Client: I have an antibody Fv aimed at a prophage protein from Enterobacterales, possibly just one domain of it.

The target sequence is: MRKEKCLEDAMNQVLQAQAVLSVWLKTTTTDDGDVPDMIDAVMTILNGAADVIAEHIPTGAGAENE

The starting design is: VH: QVQLVQSGGGVVQPGRSLKLSCLASGYISDFSIINWVKQRPGRGLEWIGRILLILDTTHYNQDFKDRFTISRDKSKNTLYLQMNSLRPEDTAVYYCAREFLNSADDWGQGTLVTVSS VL: DIQMTQSPSTLSASVGDRVTITCKASENVYSYLSWYQQKPGKAPKLLIYGASNLQTGVPSRFSGSGSGTDFTLTISSLQPDDFATYYCGQDYGSLSTFGQGTKVEVK

This is the structural model for those sequences.
Amino acid sequence: MRKEKCLEDAMNQVLQAQAVLSVWLKTTTTDDGDVPDMIDAVMTILNGAADVIAEHIPTGAGAENE
Amino acid sequence: QVQLVQSGGGVVQPGRSLKLSCLASGYISDFSIINWVKQRPGRGLEWIGRILLILDTTHYNQDFKDRFTISRDKSKNTLYLQMNSLRPEDTAVYYCAREFLNSADDWGQGTLVTVSS
Amino acid sequence: DIQMTQSPSTLSASVGDRVTITCKASENVYSYLSWYQQKPGKAPKLLIYGASNLQTGVPSRFSGSGSGTDFTLTISSLQPDDFATYYCGQDYGSLSTFGQGTKVEVK
């Protein structure tokens, strides 16, 4: 049975959101108005979040045992 | 982690065509972007274009757009650079590079193309 | 097209020196700038992405800074392995461009 989302799952979801925004930004042109700036604003908001989550994932073999 | 193994280079006459291959060995995320980069002997890096794997769309440096085409065969996990109407100034090493989350740390070994009479 | 201008084109340095390479964009690229190292006969190697993020496996003597149009790569104490050519590359929007490169060579 699959357990609820763990810190690794949350970290990966943040990375996936950043990946979507990164690809989206590359599809933008000057015809897209403020869209590139809005994408960058969200990328700026997310910057470092996955790293902070990663710092709180237990290191070592026994950290997640119940 | 992906290894990019390049092939398809060689010596060709001006005006001819050549198709370079970039085999992705290992897992490659649909959100990856494959870039093609040119480097003439003793010169700097020049971006040719890219393919956005999730969208299956391409973008090109204007200098190459009329002669070079980027494509993918998903079933073979291979990216291609089709080069048409080759000129002597196309003599270069050509790289494919995988980018994910603005991190292009997976580069192929490079393929030498020599265009000479 | 966004042009990237690196300075200097060539830099002579000794082991232990602090090395600074700059990259200037012709338009705002926010923080969508990467730094690459290349040695003769080898593919480029990513050092810094997102202007300031150190790539996994890259020594901490490398650091990046800047945003917008002005960016800097710093090597705090040059090592023998660091003699190479360095490129910046911007990746804002649908087109990418590289700087012309900076060769760091033995003084």

How does it sit?

Consultant: Nothing here is measured in a lab: structures and outcomes alike are computer predictions. Numbering runs sequentially along each chain. Binder residues carry VH or VL, and all others are the target's.

The VH loops lie along a helix, against Gln18, Ala19, Val20 and Val23. Further along, Lys26 forms salt bridges with VH Glu99 and VL Asp91. VL Tyr32 and VL Tyr92 rest on Leu25, while VL Tyr30 and VL Tyr32 hydrogen-bond to Asp37 and Asp40, respectively, on another helix.

Client: Does VL Tyr32Phe + VL Asp91Leu leave predicted binding unchanged?

Consultant: Yes, about unchanged, so the starting design remains the current lead. VL Phe32 lacks the hydroxyl that bonded to Asp40, but keeps its ring against Leu25 and Asp40 and adds Met43. VL Leu91 trades the Lys26 salt bridge for a backbone hydrogen bond. New contacts, including one from VL Ser31 to Asp40, may offset the losses.

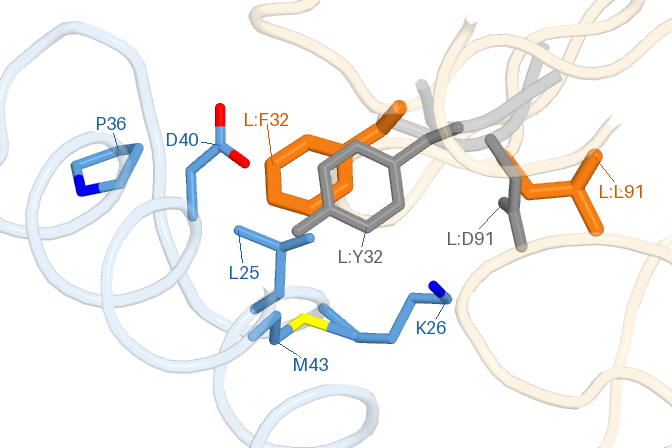
VL Tyr32Phe + VL Asp91Leu near Leu25, Lys26 and Asp40, with old side chains gray, new ones orange and target residues blue. Each close-up shows one of several predicted models, with close polar atoms joined by dashes; a bond that most other predictions lack is treated as absent in the text.

Client: Is the interaction with the target likely to be reinforced by VH Phe31Leu + VL Gly93Ser?

Consultant: Yes, likely reinforced, and this mutant becomes the current lead. In CDR-H1, VH Leu31 keeps the phenylalanine's contacts with Ala19 and Val20 and adds Gln16. VL Ser93, like the glycine, only grazes the target, though nearby VL Asp91 gains a backbone hydrogen bond to Lys26. Either replacement could be responsible.

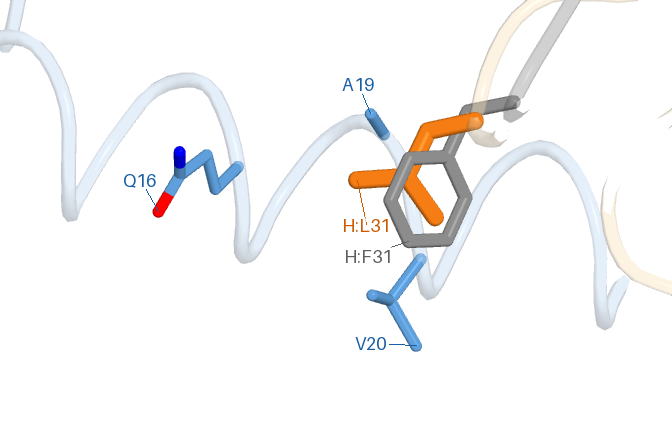
VH Phe31Leu with target Gln16, Ala19 and Val20.

Client: Is the VH Phe100Tyr mutant predicted to be a weaker or stronger partner?

Consultant: Apparently neither, so it is not kept. Both rings lie on Ala19 from CDR-H3, and the added hydroxyl finds no evident partner. A few neighboring contacts shift with little net effect.

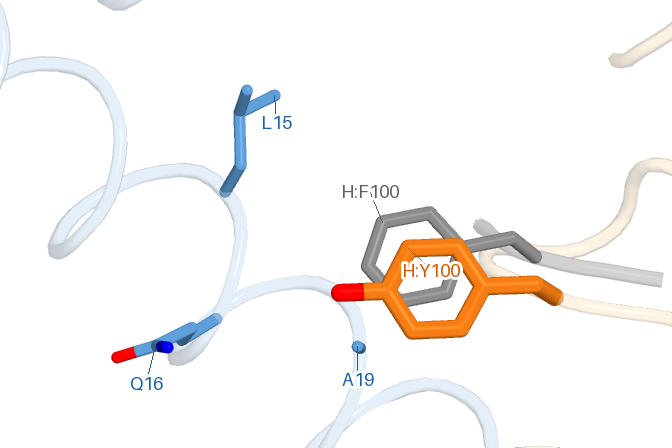
VH Phe100Tyr with target Leu15, Gln16 and Ala19.

Client: Does VH Leu101Phe leave predicted binding unchanged?

Consultant: No, it goes up, making this the current lead. The leucine touches Gln18 and Ala19; the phenylalanine keeps both and extends to Met43, while VH Phe100 picks up Leu15. The broader hydrophobic contact seems to outweigh a lost hydrogen bond between VH Asn102 and Ser22.

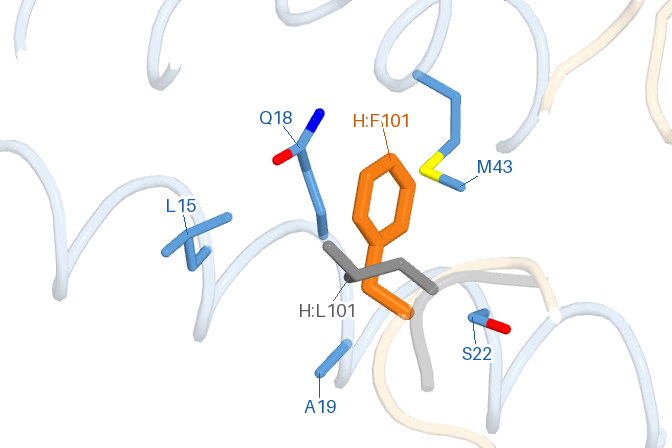
VH Leu101Phe with target Gln18, Ala19 and Met43.

Client: Is the interaction likely to be reinforced by VH Ile54His?

Consultant: No, likely undermined severely, and it is discarded. The isoleucine in CDR-H2 only brushes Val23, and with histidine the model cannot place the complex reliably. A polar ring may suit this nonpolar spot poorly or disturb the loop, but so light a contact does not explain so large a drop.

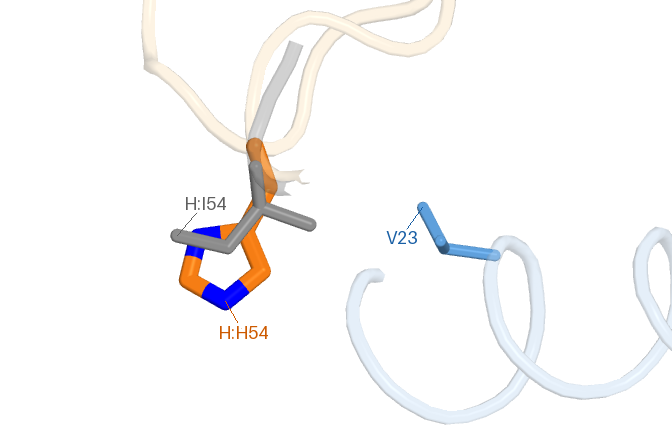
VH Ile54His with target Val23.

Client: Is VL Tyr32Leu predicted to make a weaker or stronger partner?

Consultant: Much weaker, it appears, so the tyrosine stays. Its ring spans Leu25, Asp40 and Met43 and its hydroxyl bonds to Asp40, whereas leucine retains only Leu25. The salt bridge from VL Asp91 to Lys26 also goes. Since phenylalanine is tolerated here in the earlier pair, the ring probably matters more than the hydroxyl.

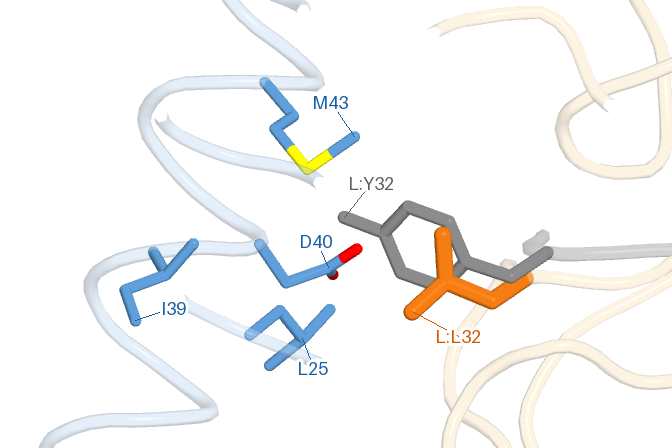
VL Tyr32Leu with target Leu25, Asp40 and Met43.

Client: Does VH Phe101Arg + VL Tyr30Asn leave predicted binding unchanged?

Consultant: No, it falls sharply, and neither is kept. There is no trustworthy arrangement to inspect. Arginine puts a charge where phenylalanine meets Ala19 and Met43, and asparagine may be too short to replace the tyrosine at Asp37 and Asp40. Either or both could do the damage.

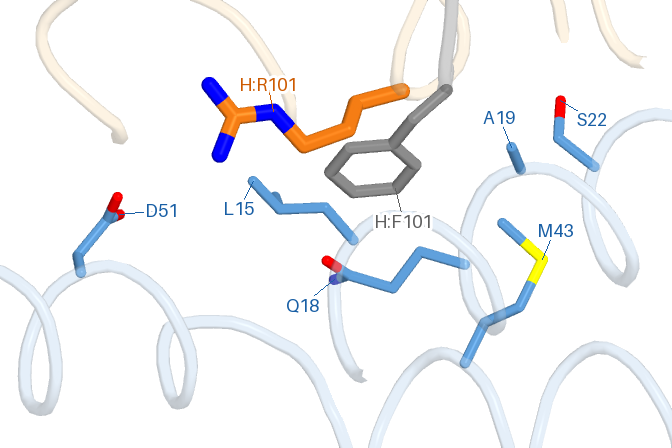
VH Phe101Arg with target Gln18, Ala19 and Met43.

Client: Is the interaction likely to be reinforced by VL Tyr32Ile + VL Tyr92Met?

Consultant: No, likely undermined, and the current lead stands. VL Ile32 hardly reaches Asp40, losing the tyrosine's hydrogen bond and its packing on Leu25 and Met43. VL Met92 keeps Leu25 and adds Pro36. The decline fits a need for a ring at VL position 32, though the methionine's share is unknown.

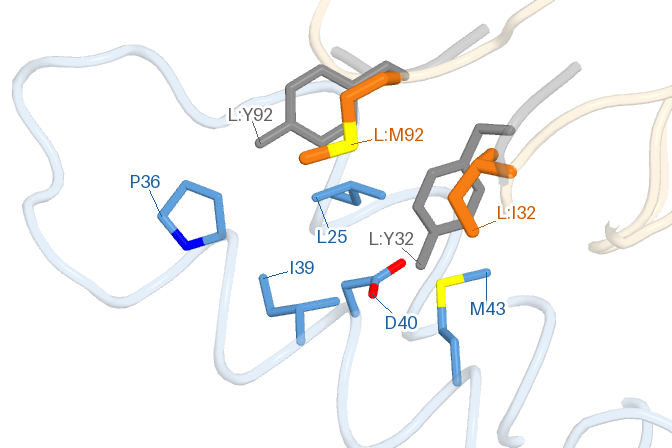
VL Tyr32Ile + VL Tyr92Met with target Leu25, Pro36, Asp40 and Met43.

Client: Is the VH Phe101Met mutant predicted to be a weaker or stronger partner?

Consultant: Weaker, it appears, so phenylalanine stays. Methionine touches Gln18 and Ala19 but misses Met43, just as the original leucine does. VH Phe100 also loses Leu15, and VL Tyr32 loses Met43. Hydrophobicity alone seems insufficient; a broad, rigid ring appears to fill this space better.

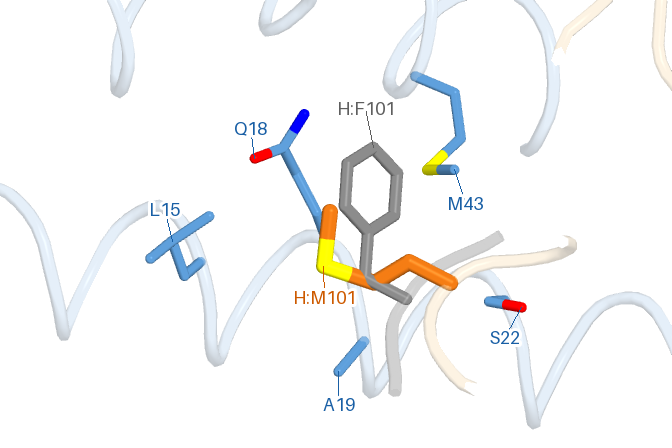
VH Phe101Met with target Gln18, Ala19 and Met43.

Client: Does VL Thr56Ser leave predicted binding unchanged?

Consultant: Yes, essentially unchanged, and it is not adopted. Neither side chain at this CDR-L2 position makes lasting contact with the target, so removing a methyl group presumably matters little.

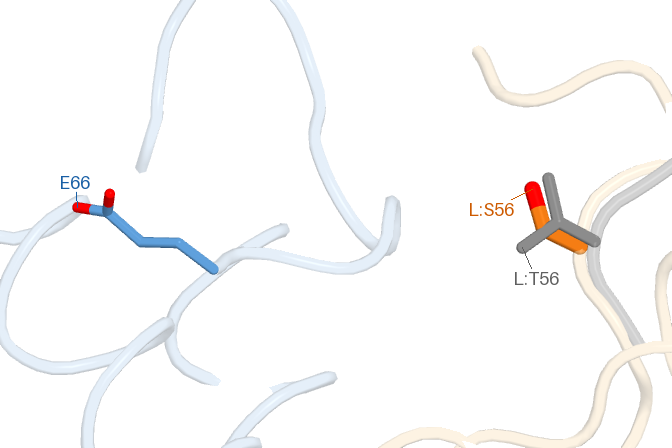
VL Thr56Ser with target Glu66.

Client: Is the interaction likely to be reinforced by VH Leu52Gln + VL Tyr30His?

Consultant: No, likely undermined, so both are dropped. VH Gln52 skims Val23, Lys26 and Thr27 much as the leucine does, though VH Leu55 loses Val23. VL His30 still lies against Asp40 but lacks the tyrosine's hydrogen bond to Asp37. Its shorter reach is a plausible cause, but the pair does not isolate it.

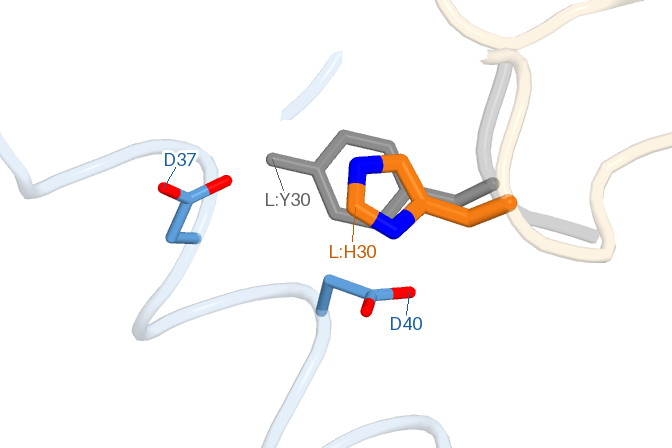
VL Tyr30His with target Asp37 and Asp40.

Client: Is VH Arg50Tyr + VL Tyr30Leu predicted to make a weaker or stronger partner?

Consultant: Weaker, it appears, and the current lead holds. VH Tyr50 lies against Lys26, as the arginine does. VL Leu30 keeps Asp40 but has no polar group to offer Asp37, and VH Leu55 again leaves Val23. This adds to the case for the Asp37 bond without proving it.

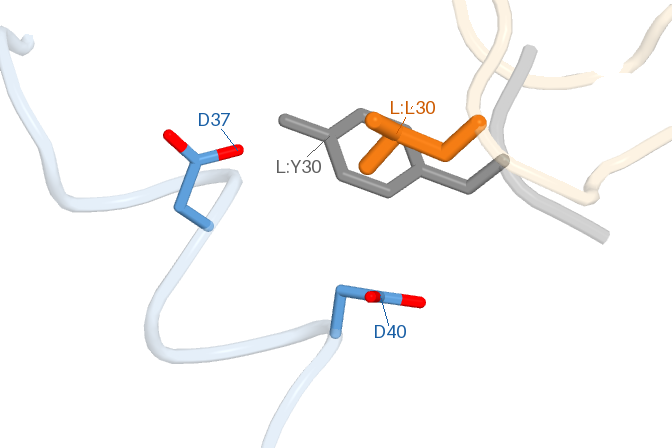
VL Tyr30Leu with target Asp37 and Asp40.

Client: Does VH Ile33Trp leave predicted binding unchanged?

Consultant: No, it goes down, so isoleucine stays. Tryptophan touches the same Val23 and Lys26, but VH Leu55 loses Val23, and the positive charge of VH Arg50 ends up near that of Lys26. The bulky ring may be crowding its neighbors.

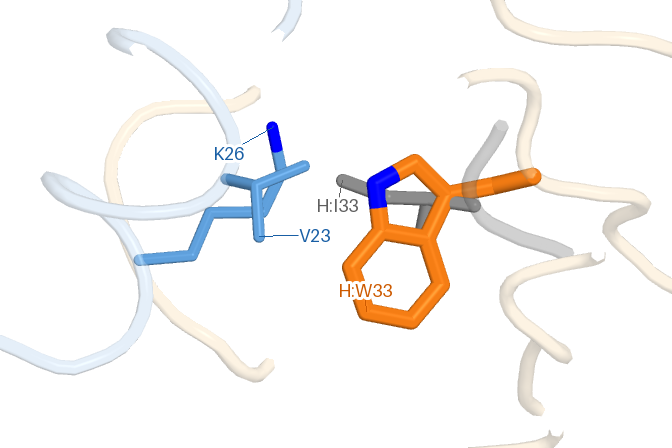
VH Ile33Trp with target Val23 and Lys26.

Client: Is the interaction likely to be reinforced by VL Ser93Arg?

Consultant: Yes, likely reinforced, and this mutant is now the current lead. Serine only grazes Lys26, whereas arginine stretches from CDR-L3 across Thr28 and Thr29, in a target loop, and onto Pro36. VL Tyr92 also gains Pro36, and VL Ser94 forms a backbone hydrogen bond with Thr28. No salt bridge appears, so length may count more than charge.

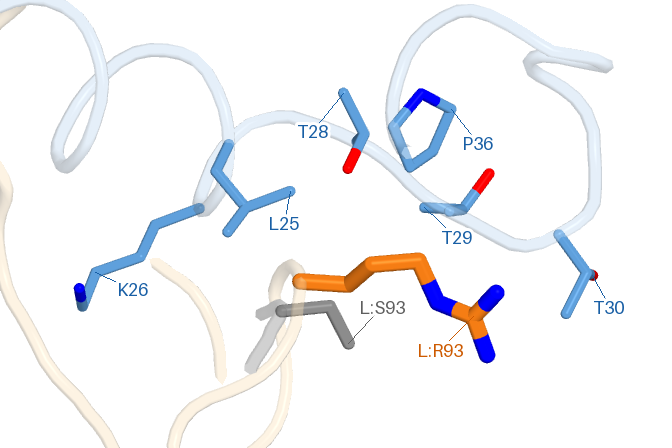
VL Ser93Arg with target Thr28, Thr29 and Pro36.

Client: Is the VL Ser94Asp mutant predicted to be a weaker or stronger partner?

Consultant: Stronger, it appears, and it takes over as the current lead. Aspartate preserves the backbone-to-backbone hydrogen bond with Thr28 but loses the serine's additional bond to that residue. The contacts do not account for the gain.

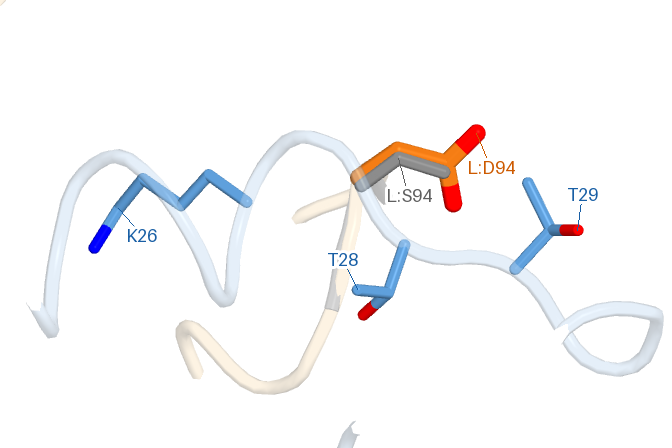
VL Ser94Asp with target Lys26, Thr28 and Thr29.

Client: Does VL Arg93Gly leave predicted binding unchanged?

Consultant: No, it goes down, and arginine is retained. Restoring the original glycine removes the packing on Thr28 and Thr29, leaving only glancing contact with Leu25 and Lys26. VL Asp94 also loses its backbone bond to Thr28, suggesting that the long side chain helps hold the two loops together.

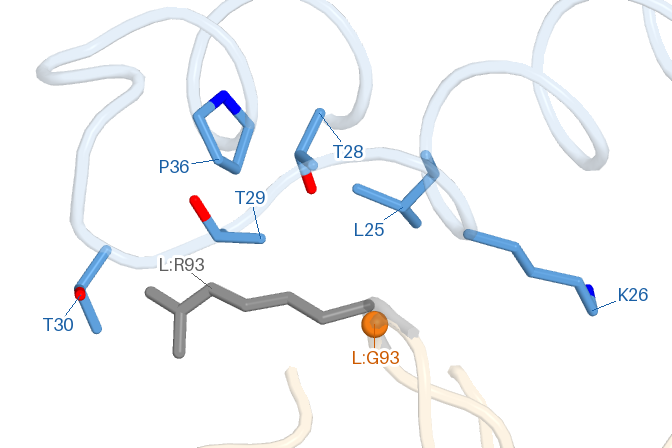
VL Arg93Gly with target Lys26, Thr28 and Thr29.

Client: Is the interaction likely to be reinforced by VH Ile54Leu + VL Asp94Arg?

Consultant: No, likely undermined, so neither is carried forward. VH Leu54 brushes Val23 as the isoleucine does. VL Arg94 touches Thr29 but gives up the Thr28 backbone bond, and VL Arg93 loses Thr29. Adjacent arginines may compete or repel, though the VH replacement could contribute too.

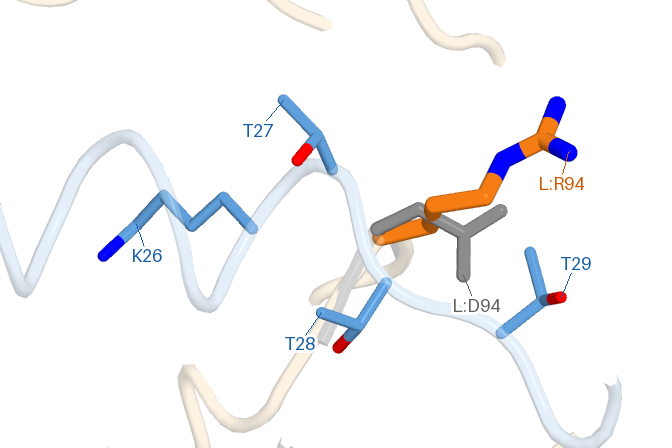
VL Asp94Arg with target Thr28 and Thr29.

Client: Is VL Tyr32Trp + VL Tyr92Trp predicted to make a weaker or stronger partner?

Consultant: Stronger, it appears, and it becomes the current lead. VL Trp32 keeps Leu25, Met43 and a hydrogen bond to Asp40, presumably through its ring NH, and now lies against Ser22 instead of packing on Asp40. VL Trp92 adds Asp40 to the tyrosine's Leu25 and Pro36. Larger rings seem to cover this surface better, though neither can be credited alone.

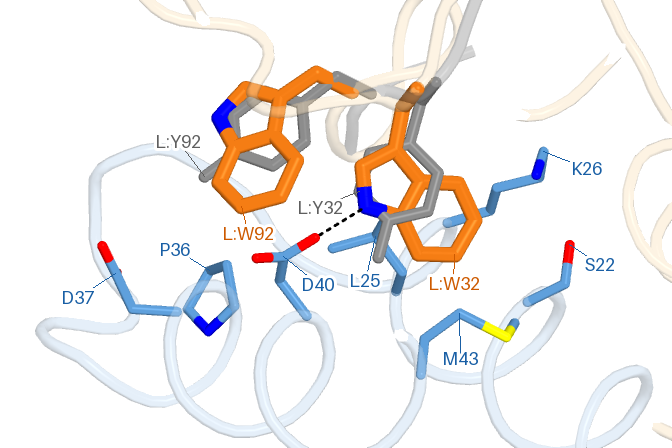
VL Tyr32Trp + VL Tyr92Trp with target Ser22, Leu25, Pro36, Asp40 and Met43.

Client: Which design is best overall?

Consultant: That last mutant, whose interface is confidently modelled and predicted to be far better than the starting one. It carries VH Phe31Leu + VH Leu101Phe + VL Tyr32Trp + VL Tyr92Trp + VL Gly93Arg + VL Ser94Asp.

Its sequence is: VH: QVQLVQSGGGVVQPGRSLKLSCLASGYISDLSIINWVKQRPGRGLEWIGRILLILDTTHYNQDFKDRFTISRDKSKNTLYLQMNSLRPEDTAVYYCAREFFNSADDWGQGTLVTVSS VL: DIQMTQSPSTLSASVGDRVTITCKASENVYSWLSWYQQKPGKAPKLLIYGASNLQTGVPSRFSGSGSGTDFTLTISSLQPDDFATYYCGQDWRDLSTFGQGTKVEVK

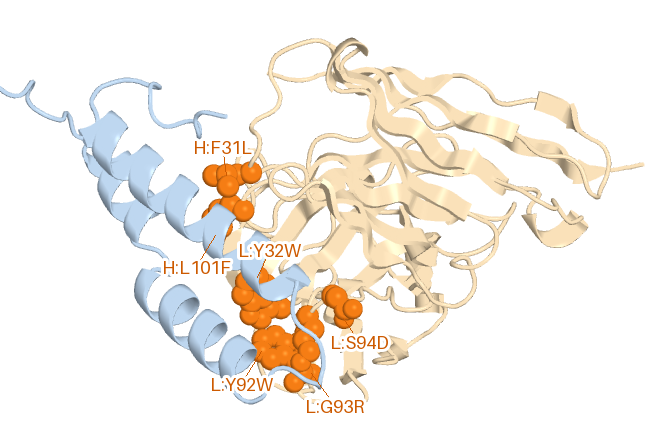
The whole final complex, with the target pale blue, the binder pale orange and side chains that differ from the start as orange spheres.

Client: What does this target want from a binder?

Consultant: The predictions favor aromatic rings over its hydrophobic surface: phenylalanine at VH 101 against Leu15, Ala19 and Met43, and tryptophans, taken as a pair, at VL 32 and 92 around Leu25. Along Ala19, Val20 and Val23, the best design uses aliphatic side chains at VH 31, 33 and 54.

For the polar features, it keeps VH Glu99 paired with Lys26 and hydrogen-bond donors at VL 30 and 32 for Asp37 and Asp40. At the Thr28 loop, the predictions favor a long arginine at VL 93 beside aspartate at VL 94, whose backbone bonds to the target's.

They argue against aliphatic side chains at VL 32 and VH 101, tryptophan at VH 33, histidine at VH 54, and glycine or serine at VL 93. On evidence from paired replacements only, they also discourage giving up VL Tyr30 or placing arginine at VH 101 or VL 94.